# Reading an antibody interface with a Celeribacter polymer-forming protein

The starting design is an antibody Fv modelled against a polymer-forming protein from Celeribacter, or possibly one domain of it.

Starting design: VH: DVQLQESGPSLVKPSQTLSLTCSVTGDPDDFNVWSWIRKFPGNRLEYMGYVYDDEYIYYNPSLKSRISITRDTSKNQYYLDLNSVTTEDTATYYCANYSGDYWGQGTLVTVSA VL: DIVLTQSPATLSVTPGNSVSLSCRASQSVSLSLHWYQQKSHESPRLLIKAVFLRASGIPSRFSGSGSGTDFTLSINSVETEDFGMYFCQQTEEYPYTFGGGTKLEIK

Target: MINLRRVMDEDRVFSESGSYDGLIARDAVVQEGVELRLQGVVGGNLVVKRGALVYLDATVGGAIRNEGGRILPVRVLEAPFLESA

Computed backbone of the complex, before any changes:
């Protein structure tokens, strides 16, 4: 058994656009204007700032908080921008 | 606190369209993706599809020719239409948010002549 | 479609004992495997997200493990309120699919 609560050290902040596929032990924050393709697991909350765009293909353990961005429920290879969303 | 409630007819005749409404009350999460799931007799669950905005909808391929999921954001309501039903569509129908943290109470729909 | 096979179909246990429920996927689902509980006449209740993340309000006696194709839900010291159906679900690949369920019943 993996107990994520015992290994959560710090939040992950995404300040540059790109892709991420991994395990984030605590919160993930996607900063303003960042375009992120997110796979894997977020142990805590996912916070999406103003103007950010998240292609969400990750499991979020906590809450999803959208503070003025956009979140799309897609896998990376099937993201809407690849299909004229 | 978020509450979901399914509503619609409990009895539908074969070849008709099954139409259900999911009403959402409270302050839902910021990720407004709403799913329909059904549970057949014998405890088999099937993920039917979801809706996110007017341009992004997913349907289970097993239902693609018969299913429509739509929304009315002004009423905070989400709709399921399933065309050309048969007795094999008899099931308890649930609406749920995308992550599965909130589910409606479920509504049994029986398809019978 | 990814098939999830749950075993056993029925598991009888005396309250206070511990149990493990198995879910096996026909291909890798990585960590995109979730567990639900459903009691008679109730809606499914999310227990575990992504193999090991307990959902809000879920007691610590529930835990999950595994990766890829083999997954386990463990219930340490089963309580009377735990009896009911347990389903695994994968969200790695569309269509999302559920396992056939394990019924946990009193011995």
């Amino acid at each position: 058994m993996i107990n994520l609560r015992r290994v959560m050290d710090e939040d992950r902040v995404f300040s540059e656009s790109g892709s991420y596929d991994g395990l984030i032990a605590r919160d993930a924050v996607v900063q303003e204007g960042v375009e992120l393709r997110l796979q894997g697991v977020v142990g805590g909350n996912l916070v999406v700032k103003r103007g950010a765009l998240v292609y969400l293909d990750a499991t979020v353990g906590g809450a999803i908080r959208n503070e003025g961005g956009r979140i799309l429920p897609v896998r990376v290879l099937e993201a809407p921008f690849l299909e004229s969303a | 606190d978020v509450q979901l409630q399914e509503s619609g007819p409990s009895l539908v005749k074969p070849s008709q369209t099954l139409s259900l409404t999911c009403s959402v009350t409270g302050d839902p999460d910021d990720f407004n993706v709403w799913s329909w799931i059904r549970k057949f007799p014998g405890n088999r669950l099937e993920y039917m599809g979801y809706v996110y905005d007017d341009e992004y909808i997913y349907y289970n391929p097993s239902l693609k020719s018969r299913i429509s999921i739509t929304r009315d954001t002004s009423k905070n309501q989400y709709y399921l239409d399933l065309n050309s039903v048969t007795t094999e569509d008899t099931a308890t129908y649930y609406c749920a948010n995308y992550s599965g943290d909130y589910w409606g109470q479920g509504t049994l729909v029986t398809v019978s002549a | 479609d990814i098939v999830l096979t749950q075993s056993p179909a029925t598991l009888s246990v005396t309250p206070g004992n511990s149990v493990s429920l198995s879910c096996r996927a026909s291909q890798s689902v990585s960590l995109s495997l979730h567990w639900y509980q459903q009691k008679s006449h109730e809606s499914p209740r999310l227990l575990i997200k992504a193999v090991f993340l307990r959902a809000s309000g879920i007691p610590s006696r529930f835990s999950g493990s595994g990766s890829g194709t083999d997954f386990t839900l463990s219930i340490n010291s089963v309580e009377t309120e735990d009896f009911g159906m347990y389903f695994c679900q994968q969200t790695e690949e569309y269509p999302y699919t559920f396992g056939g369920g394990t019924k946990l019943e009193i011995k």

All structures and effects on binding are computed, and none has been tested experimentally. Numbering is sequential along each chain; binder residues are marked VH or VL, and unmarked residues are the target's.

VH gathers around the target's Pro73, touching it with VH Phe31, Val33, Tyr50, Tyr52 and Tyr98, while VH Asp53 forms a salt bridge with Arg70. VL Leu31, His34 and Ala50 cover the target loops carrying Val41 and Thr59, and VL Lys49, a framework residue, hydrogen-bonds to the backbone of Val60 and Gly61. VL Phe52 lies near the target's N-terminus, and VL Glu92 pairs with Arg75.

## 1. VH F31T and VL F52W

The first mutant combines VH F31T with VL F52W: probably a worse binder, by prediction. VH Phe31 rests against Leu56, Ile64 and Pro73, and VL Phe52 against Ile2 and Leu4. One hydrophobic side chain shrinks and the other grows, but the mutant cannot be placed reliably, and neither replacement can be blamed alone.

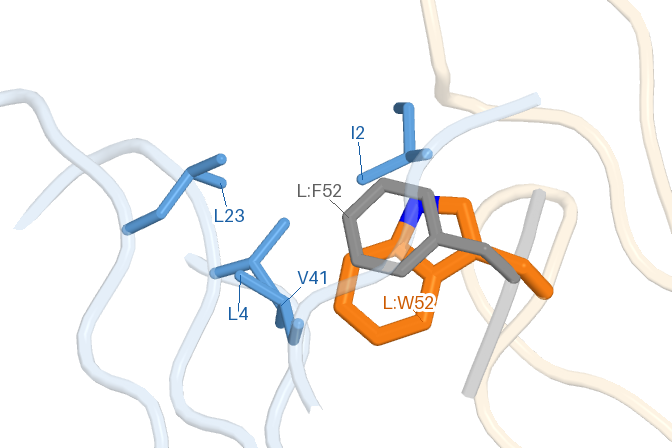
VL F52W, with the old side chain gray, the new one orange, and target Ile2, Leu4, Leu23 and Val41 blue. Throughout, dashed lines are the polar contacts of just the one model drawn; the text follows the consensus of the predictions, so the two can differ.

## 2. VH Y56F

In the computational screen, VH Y56F is predicted to weaken binding. The tyrosine lies against Val74, whereas the phenylalanine's position is uncertain. Only the hydroxyl is removed, which suggests that it matters, although the packing contact does not explain why.

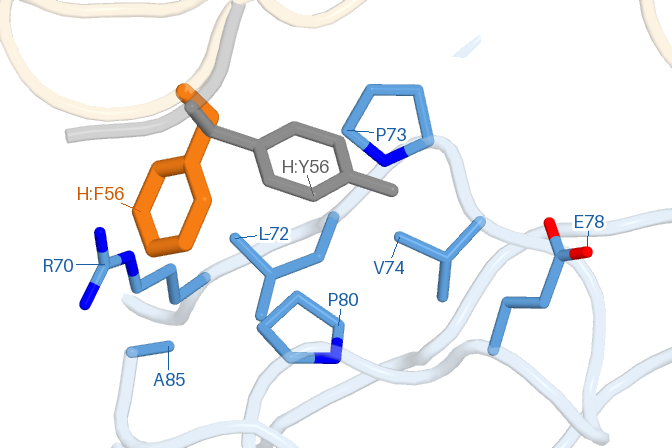
VH Y56F laid onto the baseline pose, near target Leu72, Pro73 and Val74.

## 3. VH Y52F

With VH Y52F, modelled binding drops. VH Tyr52 covers Leu72 and Pro73 and hydrogen-bonds to the backbone of Ile71. Phenylalanine has no hydroxyl to offer that backbone, a plausible cost, though there is no dependable structure of the mutant to confirm it.

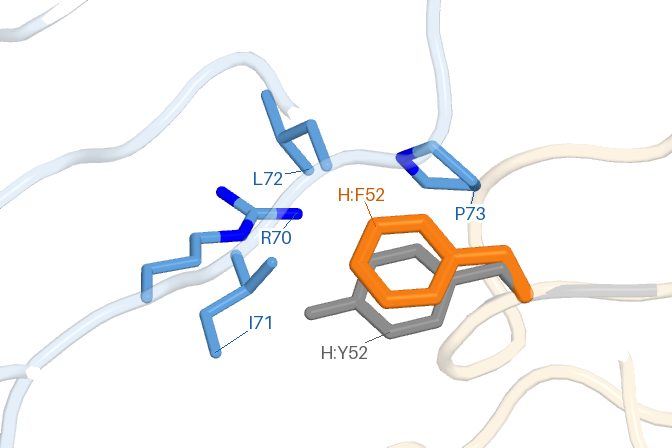
VH Y52F laid onto the baseline pose, beside target Arg70, Ile71, Leu72 and Pro73.

## 4. VH D29G and VL F52N

Swapped into the baseline, VH D29G and VL F52N are expected to impair binding. VH Asp29 only grazes Ile64, while VL Phe52 gives Ile2 and Leu4 a hydrophobic partner. Asparagine may be too polar for that patch, or glycine may loosen CDR-H1; the mutant's geometry is unresolved and the effects cannot be separated.

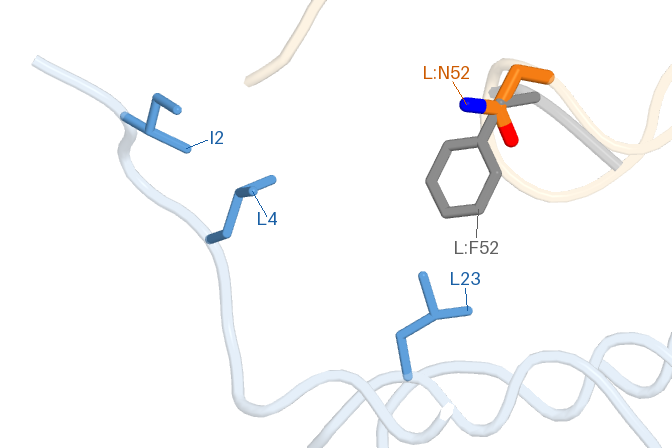
VL F52N with target Ile2, Leu4 and Leu23.

## 5. VL A50F

In models of the complex, the VL A50F mutant binds less favorably than the baseline. The alanine's methyl group sits against Val41 and Thr59. A phenyl ring probably needs more room than they allow, though the mutant's placement is too uncertain to show a clash.

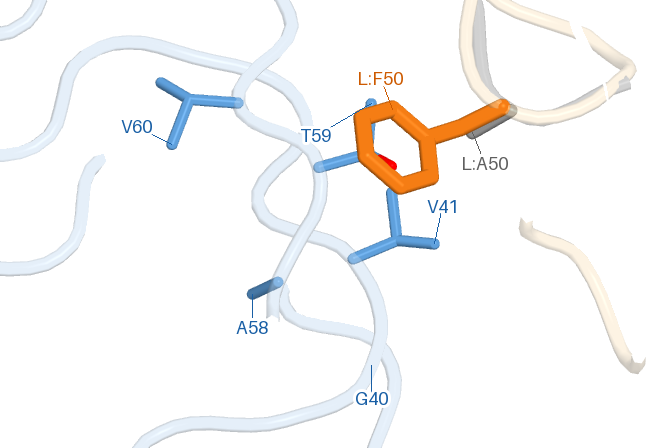
VL A50F laid onto the baseline pose, among target Gly40, Val41, Ala58 and Thr59.

## 6. VH V33T

Next comes VH V33T: a worse binder, the prediction suggests. The valine belongs to the cluster around Pro73, and no trustworthy arrangement emerges for threonine. The two have similar shapes, so the likely cost is a hydroxyl where the proline ring prefers a methyl.

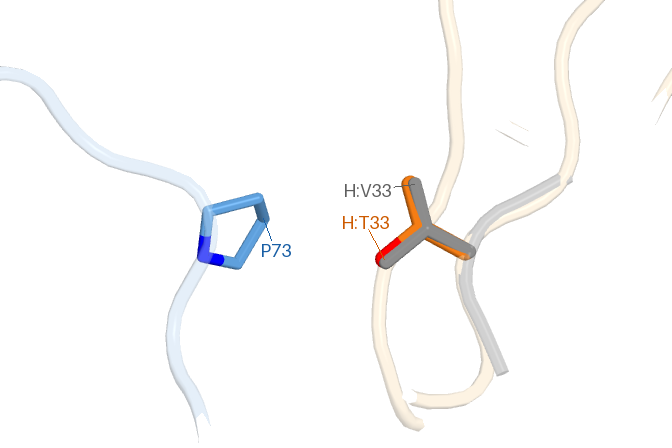
VH V33T laid onto the baseline pose, next to target Pro73.

## 7. VH D30Q

The screen predicts that VH D30Q weakens binding. The aspartate only brushes Ile64, Arg65 and Asn66, and the glutamine cannot be located with confidence. Such light contacts do not explain the result. The starting design remains the baseline.

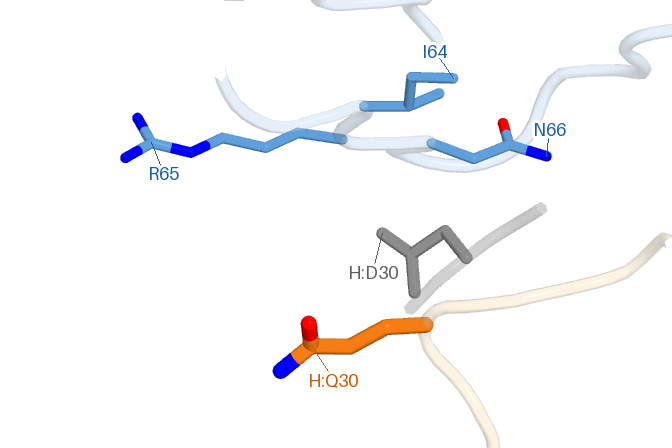
VH D30Q laid onto the baseline pose, alongside target Ile64, Arg65 and Asn66.

## 8. VL R54Q

With VL R54Q, modelled binding rises. Neither arginine nor glutamine holds a steady contact with the target, but VL Phe52 now reaches Leu23 and VL Ser67 hydrogen-bonds to the backbone of Met1. The benefit seems indirect, perhaps from removing a positive charge or letting CDR-L2 settle differently. This mutant becomes the baseline.

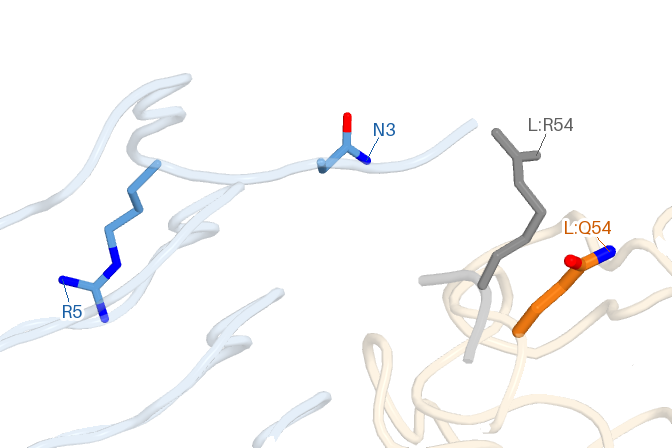
VL R54Q with target Asn3 and Arg5.

## 9. VL S32K

Introduced into the baseline, VL S32K greatly boosts predicted binding. Serine has no lasting contact here, whereas lysine lies against Gly40 and hydrogen-bonds to the backbone of Asp57. Its length presumably lets it span a gap and bring an amino group to a backbone carbonyl.

The pose shifts as well. VH Tyr56 gains packing with Arg75 and VH Tyr58 with Val76, while the recently acquired Leu23 and Met1 contacts disappear, as does the hydrogen bond from the VL Glu92 backbone to Arg75. VL S32K is carried forward with VL R54Q.

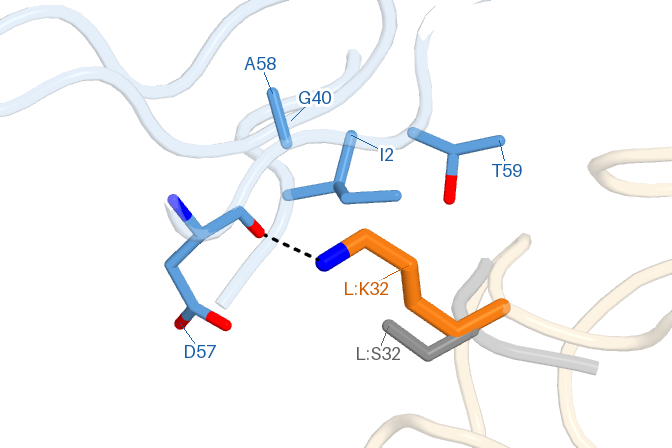
VL S32K with target Gly40, Asp57, Ala58 and Thr59.

## 10. VH F31Y

Now VH F31Y: probably a far worse binder, according to the model. In this baseline VH Phe31 nestles among Leu56, Ile64, Ile71, Leu72 and Pro73. Tyrosine keeps only Leu56 and Ile64, and as the pose moves, VH Val33 and VH Tyr56 also lose Pro73. This hydrophobic pocket apparently has no good place for a hydroxyl.

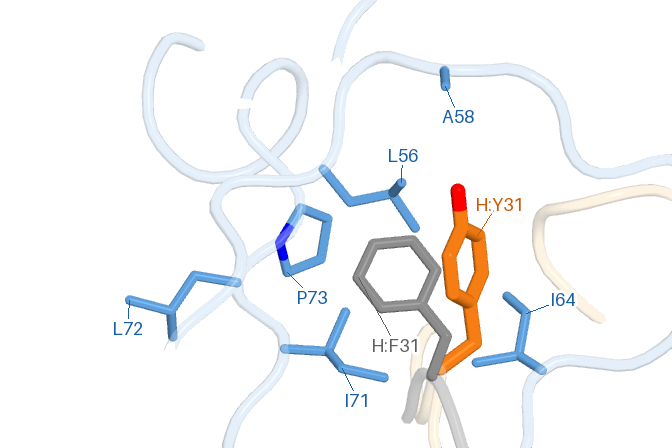
VH F31Y among target Leu56, Ile64, Ile71, Leu72 and Pro73.

## 11. VH Y56W

In the screen, VH Y56W is predicted to weaken binding sharply. Tyrosine lies along Leu72, Pro73 and Arg75; tryptophan meets Val76 instead. The shifted complex gains some contacts, including a salt bridge from VL Lys32 to Asp57, but VL Lys32 leaves Gly40, VL His34 leaves Thr59 and VH Tyr58 leaves Val76. The larger ring seems unable to take the tyrosine's seat.

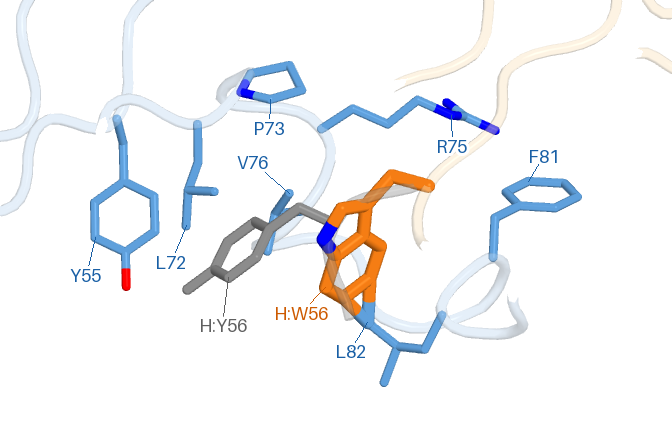
VH Y56W with target Leu72, Pro73, Arg75 and Val76.

## 12. VH Y52K and VH Y56F

With VH Y52K and VH Y56F together, computed binding falls steeply. Both tyrosines cover Leu72 and Pro73, and VH Tyr56 also meets Arg75. The mutant gives no reliable structure. Trading a ring for a charge on this nonpolar stretch looks costly, but VH Y56F is already unfavorable in the starting design, so the lysine's share is unknown.

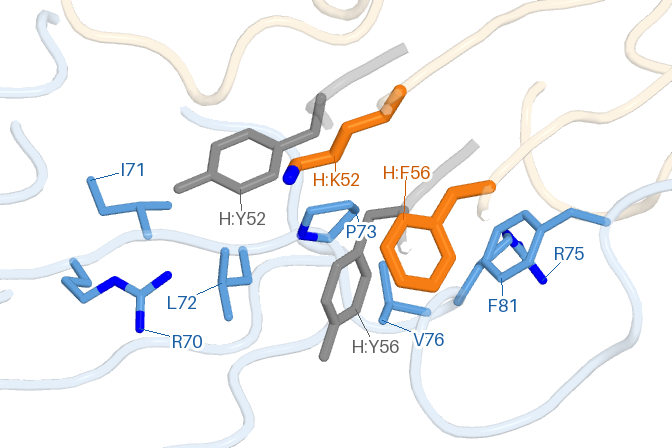
VH Y52K and VH Y56F with target Ile71, Leu72, Pro73 and Arg75.

## 13. VL E92L

Placed in the baseline, VL E92L is expected to impair binding. The glutamate no longer has a stable partner on the target, and leucine finds none either. The pose changes: VH Tyr52 regains its bond to Ile71 and VL Tyr94 moves from Val76 to Arg75, while VH Tyr56 loses Arg75 and VH Tyr58 loses Val76. These exchanges offer no clear explanation.

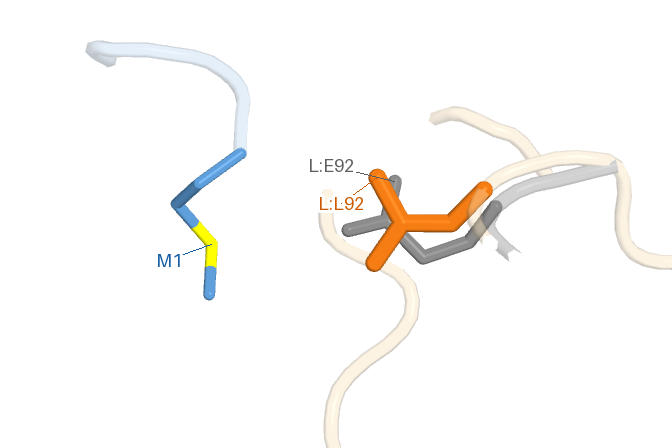
VL E92L with target Met1.

## 14. VL L31N

In the modelled complex, the VL L31N mutant binds far less favorably than the baseline. Leucine presses against Val41, whereas asparagine merely skims Gly40 and Val41. VL Leu53 picks up Val41 as the Fv shifts, but VH loses contacts with Leu72, Arg75 and Val76. The leucine's hydrophobic contact may therefore help position both chains.

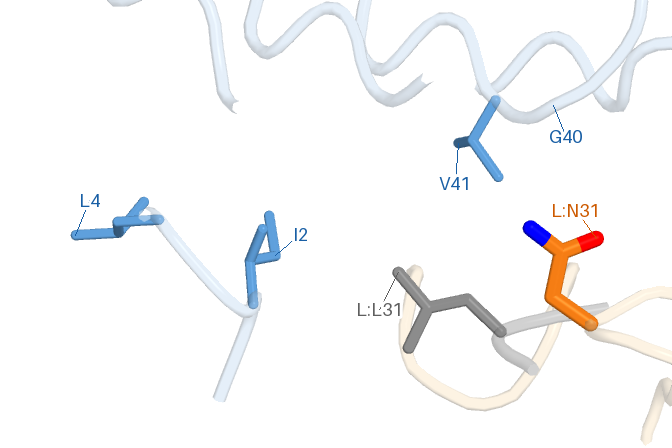
VL L31N with target Ile2, Leu4, Gly40 and Val41.

## 15. VH F31G

Then VH F31G: by prediction, probably a much poorer binder. Glycine removes the whole side chain that fits among Leu56, Ile64, Ile71, Leu72 and Pro73, and the mutant's placement becomes uncertain. Together with the tyrosine result, this suggests that the pocket needs filling with something large and nonpolar.

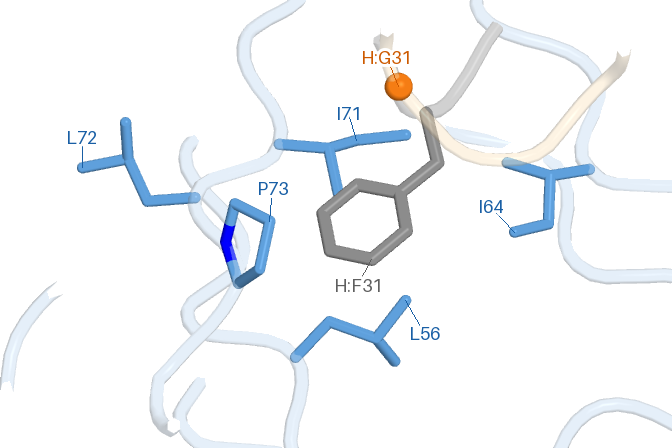
VH F31G among target Leu56, Ile64, Ile71, Leu72 and Pro73.

## 16. VL L53F

The screen predicts weaker binding for VL L53F. Leucine touches Gly43, and phenylalanine adds Leu23, Ala25 and Val41. The pose moves, however, and despite other gains VL Leu31 loses Val41, VH Tyr56 loses Arg75 and VH Tyr58 loses Val76. The extra local packing seems not to repay what it displaces.

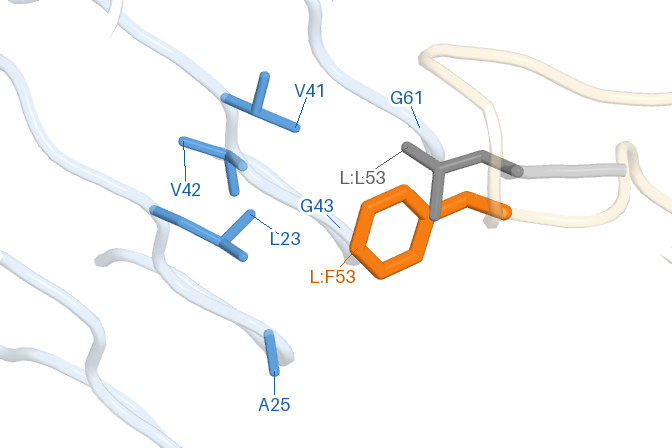
VL L53F with target Leu23, Ala25, Val41 and Gly43.

## 17. VL E92R and VL Y94R

With VL E92R and VL Y94R, modelled binding rises. Where the glutamate has no steady partner, VL Arg92 forms a salt bridge with Asp21. VL Arg94 exchanges the tyrosine's Val76 contact for packing against Val74 and a salt bridge with Asp57, and VL Lys32 gains Thr59. Long, positive side chains appear to suit these aspartates, although neither replacement is tested alone. Both join the baseline.

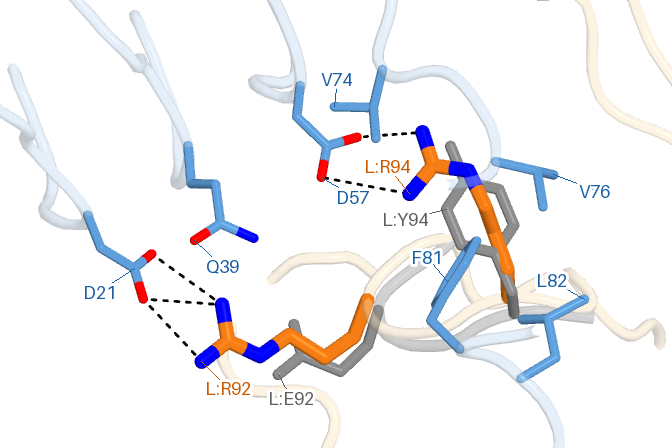
VL E92R and VL Y94R with target Asp21, Asp57, Val74 and Val76.

## 18. VH D29I

Swapped into the baseline, VH D29I severely impairs predicted binding. The aspartate makes only glancing contact with Ile64, and the isoleucine cannot be placed with any certainty. Contacts do not account for so large a loss; the aspartate may help shape the loop that presents VH Phe31.

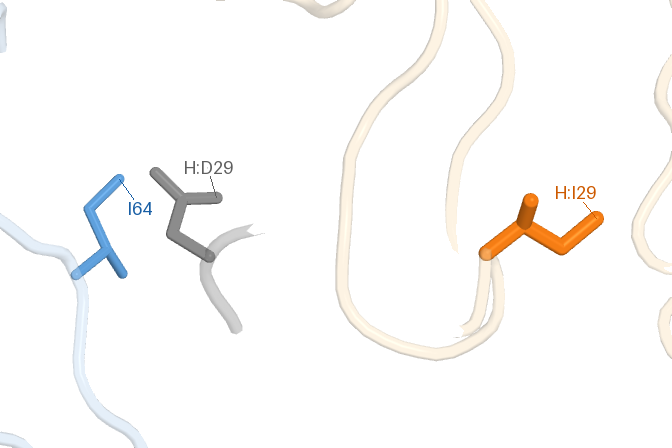
VH D29I laid onto the baseline pose, beside target Ile64.

## The resulting design and what the target asks for

The best design overall is mutant 17, carrying VL S32K, R54Q, E92R and Y94R with VH unchanged. It is predicted to bind far better than the start, and its interface is modelled with confidence.

Final design: VH: DVQLQESGPSLVKPSQTLSLTCSVTGDPDDFNVWSWIRKFPGNRLEYMGYVYDDEYIYYNPSLKSRISITRDTSKNQYYLDLNSVTTEDTATYYCANYSGDYWGQGTLVTVSA VL: DIVLTQSPATLSVTPGNSVSLSCRASQSVSLKLHWYQQKSHESPRLLIKAVFLQASGIPSRFSGSGSGTDFTLSINSVETEDFGMYFCQQTRERPYTFGGGTKLEIK

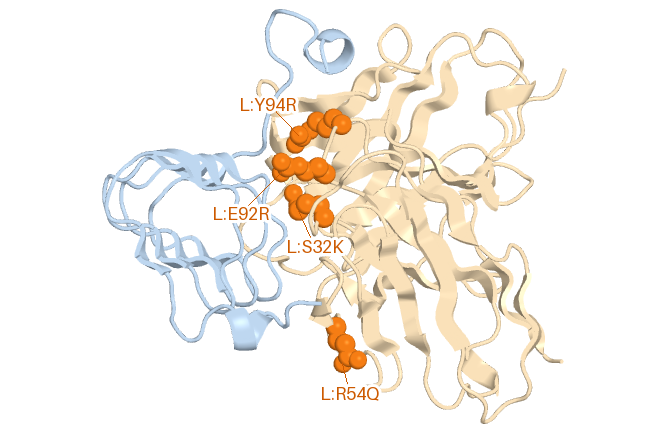
The whole final complex, with the target pale blue, the binder pale orange and the side chains that differ from the start as orange spheres.

On the VH side, the predictions favor a closely fitted hydrophobic and aromatic cradle around the target's Pro73. That means VH Phe31 in the pocket lined by Leu56, Ile64 and Ile71, nonpolar VH Val33 against the proline, and tyrosines at VH 52 and 56. Even small changes, such as adding a hydroxyl at VH 31 or removing one at VH 52 or 56, are disfavored. So are the replacements tried for VH Asp29 and VH Asp30, the latter hydrogen-bonding to the backbone of Ile64 and Asn66 in the final model.

On the VL side, they favor a small residue at VL 50 against Val41 and Thr59, and leucines at VL 31 and 53, which end up against Leu23 and Gly43 respectively. They argue against aromatic bulk at VL 50 or 53 and a polar amide at VL 31. The largest predicted gain comes from a lysine at VL 32 reaching the Asp57 backbone, with further benefit from the arginine pair at VL 92 and 94 and, apparently indirectly, from glutamine at VL 54. Overall, the predictions favor leaving the fitted hydrophobic contacts intact and extending long, positively charged side chains toward the target's Asp21 and Asp57.